The target is a YbjN domain-containing protein from Eubacteriales.

Target sequence: MANMAAKVTAAFFDSEGIKYDLTGENQEVILTGFAMHNRPGTQRLIIHFDDDEEGVAIRAFEIAKFPEEKLDAMYKLVNTLNDRFRWIKFTVDEKDFTITAADDAVIQIDSCAQEVMQCSMQMLGIIDKAYADIMKGIFS

Starting minibinder: GYAIFDKMKTDPAAADDTLRLMPERLGITDPAEVDEFMEGAARFYRAYYPSPKYRQLVRDLFAGILSPEDIDALNAKHGASPQ

Predicted starting complex, target first:
């Protein structure tokens, strides 16, 4: 059965002119991307709606890449970022030596599009604000 | 804020691909913070740019703090296309 929270949110993206892909066996995943202000390029977001439509997971993978030798320094960096910034979690991916930003939110069908959009924009804003600290950490 | 790269350039043979770091693009403006950042960037560059494994990573990381002119020059010299 198609995920209704995802379809409602996708319809909102359509109305706002936001480009996206809707995917997954039950169309429960929105793939999108937004230009960043403090770094070049586009940050992709993966927005995964829970089957019960009461929760959503928002993931920004590969917000930064770093050399393998910096792995221990990156664990210290993400601890500092998590202490400084609200709402999202920064984690290290040991397989591809990247940093991920993650958010999980409670949603309701009547307001899920607004809630997802607000959480997504908040996440992108925090990533932009954190990027100087990320670069400092990588160069340390 | 690019004296460290100028020093490194004069020690080895100079090249047209001199890159200038602009920490202000990241909002790093306090003079002590700028000095620390530039020292770290120079150490990082020297440690990783010689390695073919990390050369593109170094370029990608420094692209966020290079001037548009330096980014365009780097892309033209290496034949890169915009994505």
């Amino acid at each position: 059965m198609a995920n209704m929270a995802a379809k409602v949110t996708a319809a909102f993206f359509d109305s706002e002119g936001i480009k996206y892909d809707l995917t997954g066996e039950n169309q429960e995943v929105i793939l999108t991307g937004f230009a960043m202000h403090n770094r070049p390029g586009t940050q992709r977001l993966i927005i995964h709606f829970d089957d019960d439509e009461e929760g959503v997971a928002i993931r920004a993978f590969e917000i930064a890449k770093f050399p393998e030798e910096k792995l221990d320094a990156m664990y210290k960096l993400v601890n500092t970022l998590n202490d400084r910034f609200r709402w999202i979690k920064f984690t290290v991916d040991e397989k591809d030596f990247t940093i991920t930003a993650a958010d999980d939110a409670v949603i309701q069908i009547d307001s899920c599009a607004q809630e997802v959009m607000q959480c997504s924009m908040q996440m992108l804003g925090i990533i932009d604000k954190a990027y100087a600290d990320i670069m400092k950490g990588i160069f340390s | 804020g690019y004296a460290i790269f100028d020093k490194m350039k004069t020690d080895p043979a100079a090249a047209d691909d001199t890159l200038r770091l602009m920490p202000e693009r990241l909002g790093i403006t306090d003079p002590a913070e700028v000095d620390e950042f530039m020292e770290g960037a120079a150490r990082f560059y020297r440690a990783y740019y010689p390695s073919p494994k990390y050369r593109q990573l170094v370029r990608d990381l420094f692209a966020g703090i290079l001037s548009p002119e330096d980014i365009d020059a780097l892309n033209a010299k290496h034949g890169a296309s915009p994505q």

Every structure and every effect on binding described here is a computed prediction, not a measurement.

## Candidate 1: Glu33 and Tyr48

Problem: Does swapping the starting binder's Glu33 to Ala and Tyr48 to Met make it stick better?

Solution: No, predicted binding is much worse, and the starting design remains the lead. Both residues lie in helix 3, where Glu33 forms a salt bridge with target Lys136 and Tyr48 rests on target Pro67. The swaps remove a charge and an aromatic ring. The variant cannot be placed reliably, and either change could be responsible.

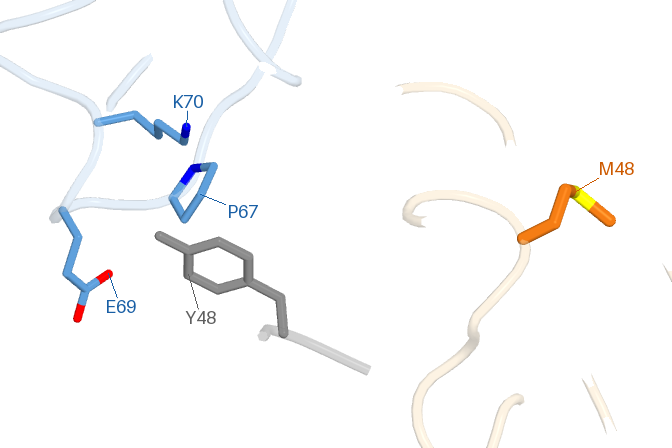
Tyr48 to Met, overlaid on the earlier pose near target Pro67, Glu69 and Lys70, with the old side chain gray, the new one orange and target residues blue. Each close-up shows one of several predicted models, with close polar atoms joined by dashes; the description keeps to bonds found in a majority of the models.

## Candidate 2: Leu57

Problem: Is the binder's Leu57 to Met variant an improvement over the current lead?

Solution: Yes, a predicted improvement, and it becomes the lead. Either side chain reaches from helix 4 to target Lys65, Phe66 and Pro67, but the pose shifts. The binder's Gly64 gains a backbone hydrogen bond to target Tyr131, and its Ile65 meets target Met135, while its Ile28 leaves target Ala132. The benefit may come from this reseating, since the flexible methionine finds no new partners itself.

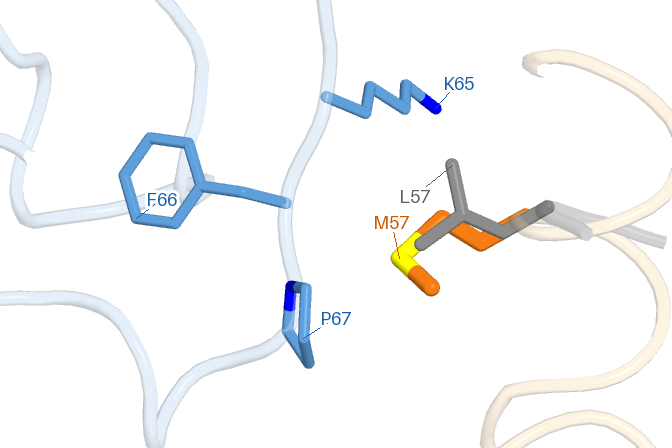
Leu57 to Met beside target Lys65, Phe66 and Pro67.

## Candidate 3: Leu66

Problem: What is the expected effect of swapping the binder's Leu66 to His?

Solution: It is expected to diminish binding sharply, so the lead stands. This loop leucine only grazes target Pro40, yet histidine leaves the model without a dependable pose. So light a contact does not explain the loss; perhaps the leucine supports the binder's own fold.

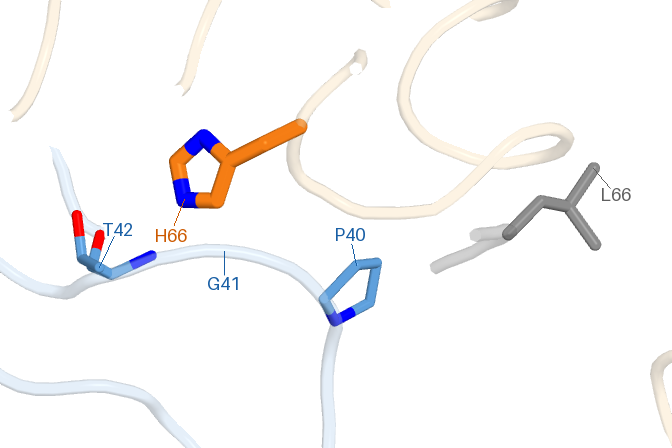
Leu66 to His, overlaid on the earlier pose near target Pro40, Gly41 and Thr42.

## Candidate 4: Phe44

Problem: Should the binder's Phe44 to Ile variant be considered a downgrade?

Solution: Yes, a large predicted downgrade, and it is dropped. From helix 3, Phe44 spans target Pro67, Lys70, Ile138 and Phe139, whereas isoleucine reaches only Phe139. The binder's Lys53 and Tyr54 also lose their bonds to target Glu68, and Tyr54 leaves target Pro67. New links from binder Tyr48 to target Glu69 and binder Asp60 to target Lys65 do not compensate. The broad ring seems to fill a space that a smaller, branched side chain cannot.

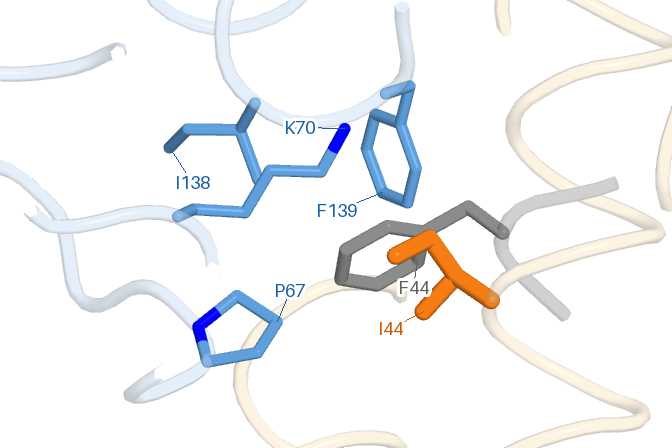
Phe44 to Ile among target Pro67, Lys70, Ile138 and Phe139.

## Candidate 5: Ser67

Problem: Does swapping the binder's Ser67 to Ile help or harm?

Solution: It harms predicted binding, and the lead is kept. The loop serine just brushes target Pro40, while isoleucine lies against target Glu62, Ala64 and Lys65 in a shifted pose. Other contacts appear too, but the binder's Ile65 loses target Met135 and Phe139, and its Tyr54 stops packing against target Glu69. The new hydrophobic contact may draw the binder away from a better seat.

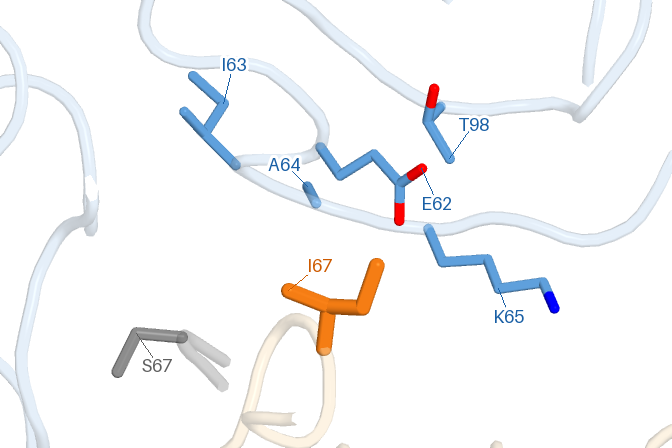
Ser67 to Ile near target Glu62, Ala64 and Lys65, with the old binder overlaid on the new pose.

## Candidate 6: Ile28 and Leu61

Problem: Do the binder swaps Ile28 to Thr and Leu61 to Ile improve affinity?

Solution: No, predicted affinity drops steeply, and neither is kept. In the lead, loop residue Ile28 leans on target Lys136, and Leu61 in helix 4 nestles against target Met135, Ile138 and Phe139. Threonine adds polarity, and isoleucine moves a branch nearer the backbone. No convincing complex emerges, so the two effects cannot be separated.

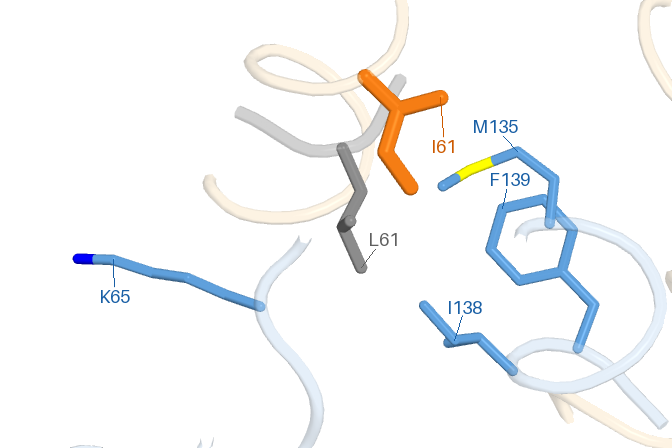
Leu61 to Ile, overlaid on the earlier pose near target Met135, Ile138 and Phe139.

## Candidate 7: Ile65

Problem: Does swapping the binder's Ile65 to Pro make it stick better?

Solution: No, modelled binding is far worse, and the swap is discarded. Ile65, in helix 4, covers target Met135 and Phe139; with proline, the binder's placement becomes uncertain. Proline cannot donate a backbone hydrogen bond and probably distorts the helix here.

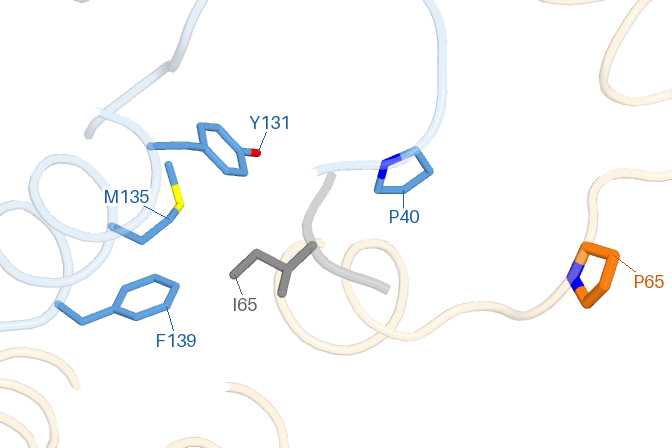
Ile65 to Pro, overlaid on the earlier pose near target Tyr131, Met135 and Phe139.

## Candidate 8: Phe37

Problem: Is the binder's Phe37 to Met variant an improvement?

Solution: No, it is predicted to be on par, so Phe37 stays. Both side chains extend from helix 3 to target Met135, Lys136 and Phe139. Hydrophobic bulk appears to be enough here, with or without a ring.

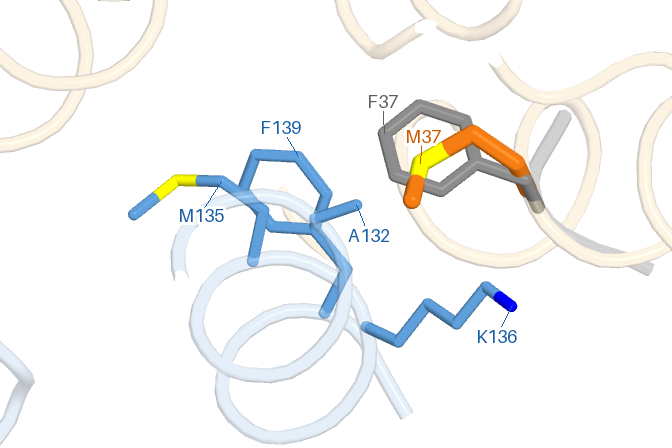
Phe37 to Met beside target Met135, Lys136 and Phe139.

## Candidate 9: Leu26 and Met57

Problem: What should we expect from the binder swaps Leu26 to Phe and Met57 to Ile?

Solution: Binding is expected to diminish greatly, and the lead holds. In helix 2, position 26 keeps target Tyr131 and Ala132 but loses Met135. Position 57 keeps target Lys65 and Phe66 but loses Pro67. The binder's Tyr48 picks up target Lys70, to little avail. Both replacements are hydrophobic, so shape is the likely trouble, though neither swap is tested alone.

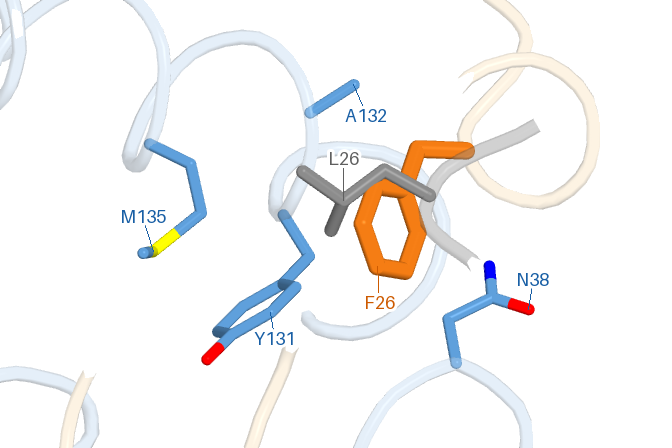
Leu26 to Phe beside target Tyr131, Ala132 and Met135.

## Candidate 10: Ala41

Problem: Is the binder's Ala41 to Trp variant a downgrade from the current lead?

Solution: Yes, a severe one by prediction, and it is set aside. Ala41 in helix 3 sits against target Phe139, but tryptophan finds no stable partner. The pose moves, separating binder Phe37 from target Met135 and binder Phe62 from target Phe139, and breaking binder Gly64's bond to target Tyr131. There is probably no room for so large a ring.

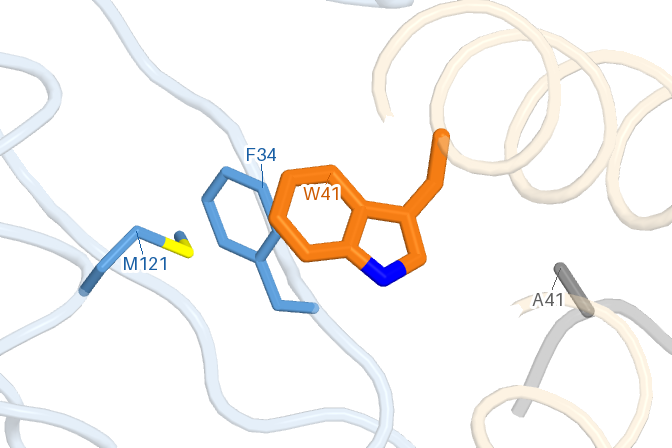
Ala41 to Trp near target Phe34 and Met121, with the old binder overlaid on the new pose.

## Candidate 11: Phe37 and Met57

Problem: Do the binder swaps Phe37 to Tyr and Met57 to Arg help or harm?

Solution: They harm predicted binding badly, and both are dropped. Phe37 normally meets target Met135, Lys136 and Phe139, and Met57 meets target Lys65, Phe66 and Pro67. The variant has no trustworthy pose. A hydroxyl in the first patch or a positive charge in the second could each be costly to bury.

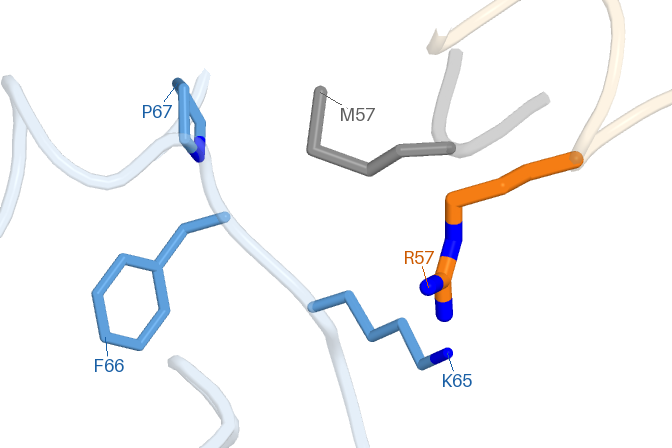
Met57 to Arg, overlaid on the earlier pose near target Lys65, Phe66 and Pro67.

## Candidate 12: Tyr54

Problem: Does swapping the binder's Tyr54 to Asn improve affinity?

Solution: No, predicted affinity is steady, and Tyr54 stays. This helix 4 tyrosine lies against target Pro67 and Glu69, and hydrogen bonds to Glu69 and the backbone of target Glu68. Asparagine merely skims Pro67. A new salt bridge from binder Asp60 to target Lys65 may offset the loss, or those exposed bonds may be worth little.

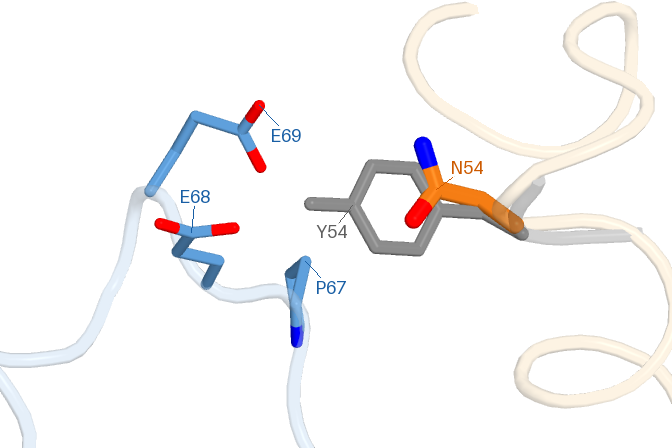
Tyr54 to Asn beside target Pro67, Glu68 and Glu69.

## Candidate 13: Ile28

Problem: Does swapping the binder's Ile28 to Glu make it stick better?

Solution: No, predicted binding is much worse, so the lead is unchanged. Ile28 touches target Lys136, yet glutamate forms no salt bridge there, nor any lasting contact. The pose shifts, and binder Gly64 loses its bond to target Tyr131. This loop position seems to need nonpolar packing more than an opposite charge.

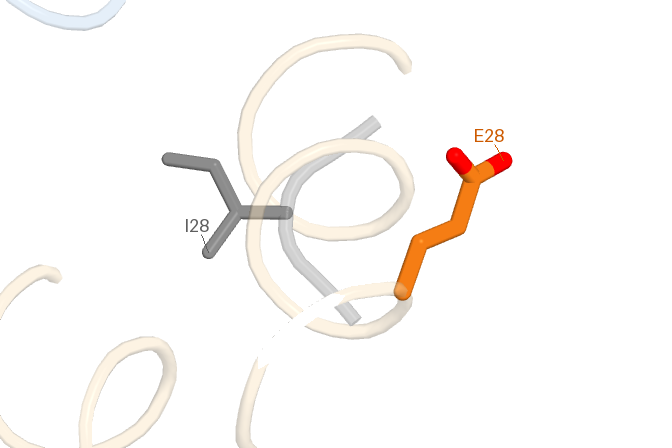
Ile28 to Glu, with the old binder overlaid on the new pose and no target residue near enough to draw.

## Candidate 14: Ile65

Problem: Is the binder's Ile65 to Val variant an improvement?

Solution: No, the prediction puts it on par, and Ile65 remains. The shorter valine keeps target Met135 but gives up Phe139, which the binder's Met22 now touches. That replacement contact may be why the trim is tolerated.

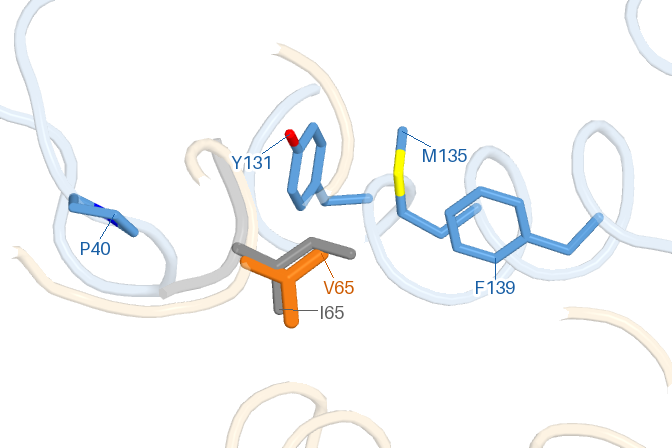
Ile65 to Val near target Tyr131, Met135 and Phe139.

## Candidate 15: Glu33 and Phe62

Problem: What is the expected effect of the binder swaps Glu33 to Leu and Phe62 to Met?

Solution: They are expected to diminish binding heavily and are not carried forward. Leucine cannot reproduce Glu33's salt bridge to target Lys136, and methionine removes the helix 4 ring that meets target Phe139. With both changed and the pose unresolved, the blame cannot be divided.

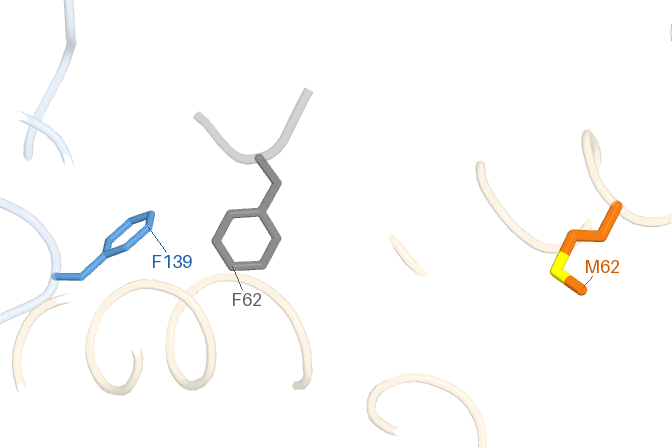
Phe62 to Met, overlaid on the earlier pose near target Phe139.

## Candidate 16: Glu33 and Leu61

Problem: Is the binder with Glu33 to Asp and Leu61 to Ala a downgrade?

Solution: Yes, a major predicted downgrade, and the lead stays. Again the model cannot settle on a pose. Aspartate keeps the charge but may fall short of target Lys136, while alanine could leave a gap beside target Met135, Ile138 and Phe139. Either might account for the result.

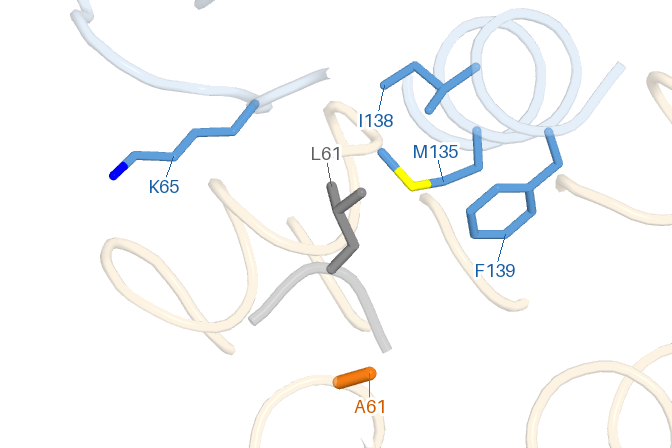
Leu61 to Ala, overlaid on the earlier pose near target Met135, Ile138 and Phe139.

## Candidate 17: Ala47 and Gly64

Problem: Do the binder swaps Ala47 to Lys and Gly64 to Ser help or harm?

Solution: They help predicted binding, and both enter the new lead. Ala47 in helix 3 has no regular partner, but lysine reaches target Glu69 for a salt bridge, although binder Tyr54 stops packing there. In helix 4, Gly64 offers target Tyr131 only a backbone hydrogen bond, while serine both bonds to it and packs against it. Both additions suit their partners, and the credit cannot be assigned to either alone.

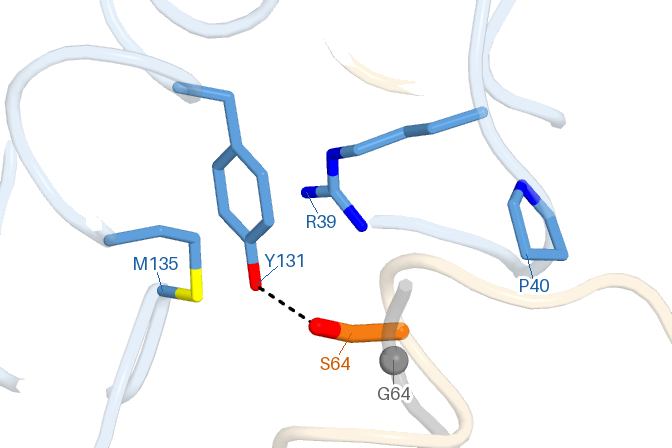
Gly64 to Ser near target Arg39, Pro40, Tyr131 and Met135.

## Candidate 18: Ile65

Problem: Does swapping the binder's Ile65 to Phe improve affinity?

Solution: No, computed affinity drops, so isoleucine is kept. The ring retains target Met135 but trades Phe139 for Tyr131. Packing is also lost between binder Ser64 and target Tyr131, binder Leu61 and target Ile138, and binder Phe44 and target Lys70. Since valine is tolerated, the likely problem is excess bulk.

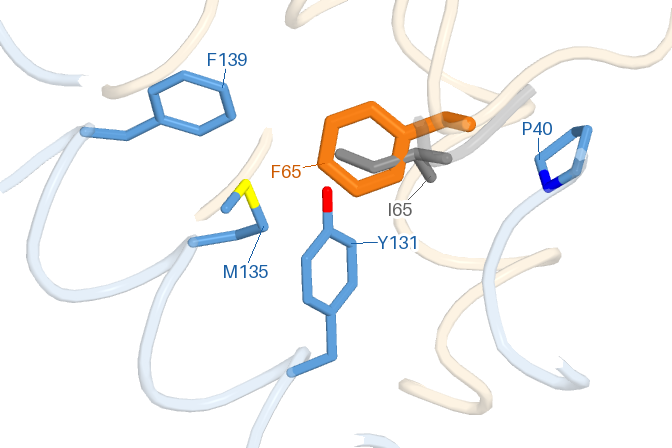
Ile65 to Phe near target Tyr131, Met135 and Phe139.

## Candidate 19: Met57

Problem: Does swapping the binder's Met57 to Leu make it stick better?

Solution: No, predicted binding stays roughly where it was, and Met57 remains. Both residues touch target Lys65, Phe66 and Pro67. Methionine's earlier advantage thus appears to depend on context; perhaps Lys47 and Ser64 now steady the pose without its help.

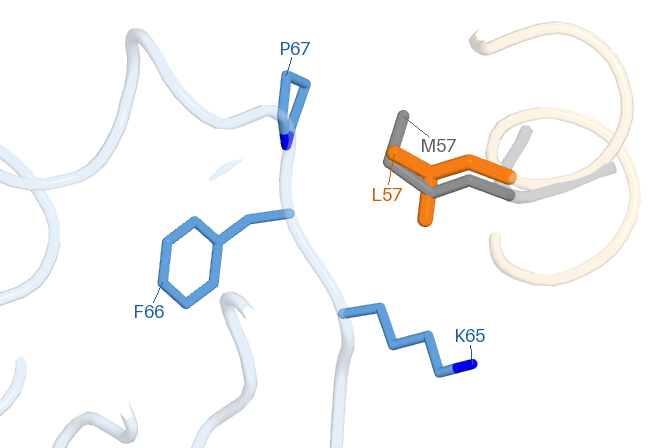
Met57 to Leu beside target Lys65, Phe66 and Pro67.

## What this target wants

The best design is candidate 17, which carries Ala47 to Lys, Leu57 to Met and Gly64 to Ser. It has a confidently modelled interface and is predicted to bind far better than the start.

Final minibinder: GYAIFDKMKTDPAAADDTLRLMPERLGITDPAEVDEFMEGAARFYRKYYPSPKYRQMVRDLFASILSPEDIDALNAKHGASPQ

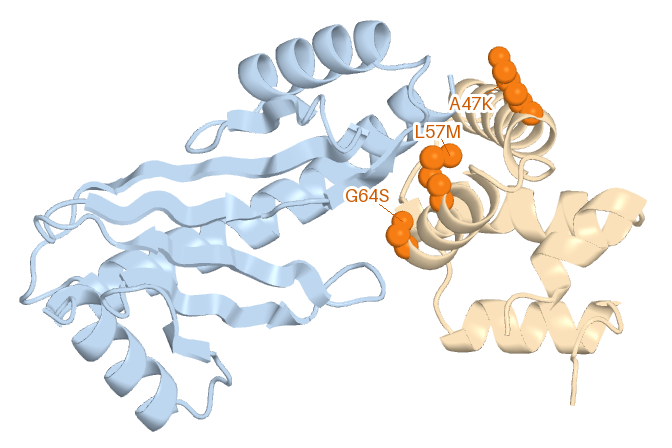
The whole final complex, with the target pale blue, the binder pale orange and side chains that differ from the start as orange spheres.

The predictions favor a closely fitted hydrophobic face over target Met135, Ile138 and Phe139, extending to Pro67. On the binder, that means a broad ring at 44, a small residue at 41, Phe or Met at 37, Ile or Val at 65, Met or Leu at 57, and a nonpolar residue at 28. Binder Leu26, Leu61 and Phe62 are also worth keeping, though they are only changed alongside other swaps.

Around this core, the predictions favor binder Lys47 facing target Glu69 together with binder Ser64 at target Tyr131. The best design also retains salt bridges from binder Glu33 to target Lys136 and binder Lys53 to target Glu68, though neither residue is tested alone. Binder Tyr54 appears more replaceable than its contacts suggest.

On the binder, the predictions argue against large rings at 41 and 65, proline at 65, a negative charge at 28, and the loop swaps Leu66 to His and Ser67 to Ile. They favor added contacts that leave the hydrophobic core seated.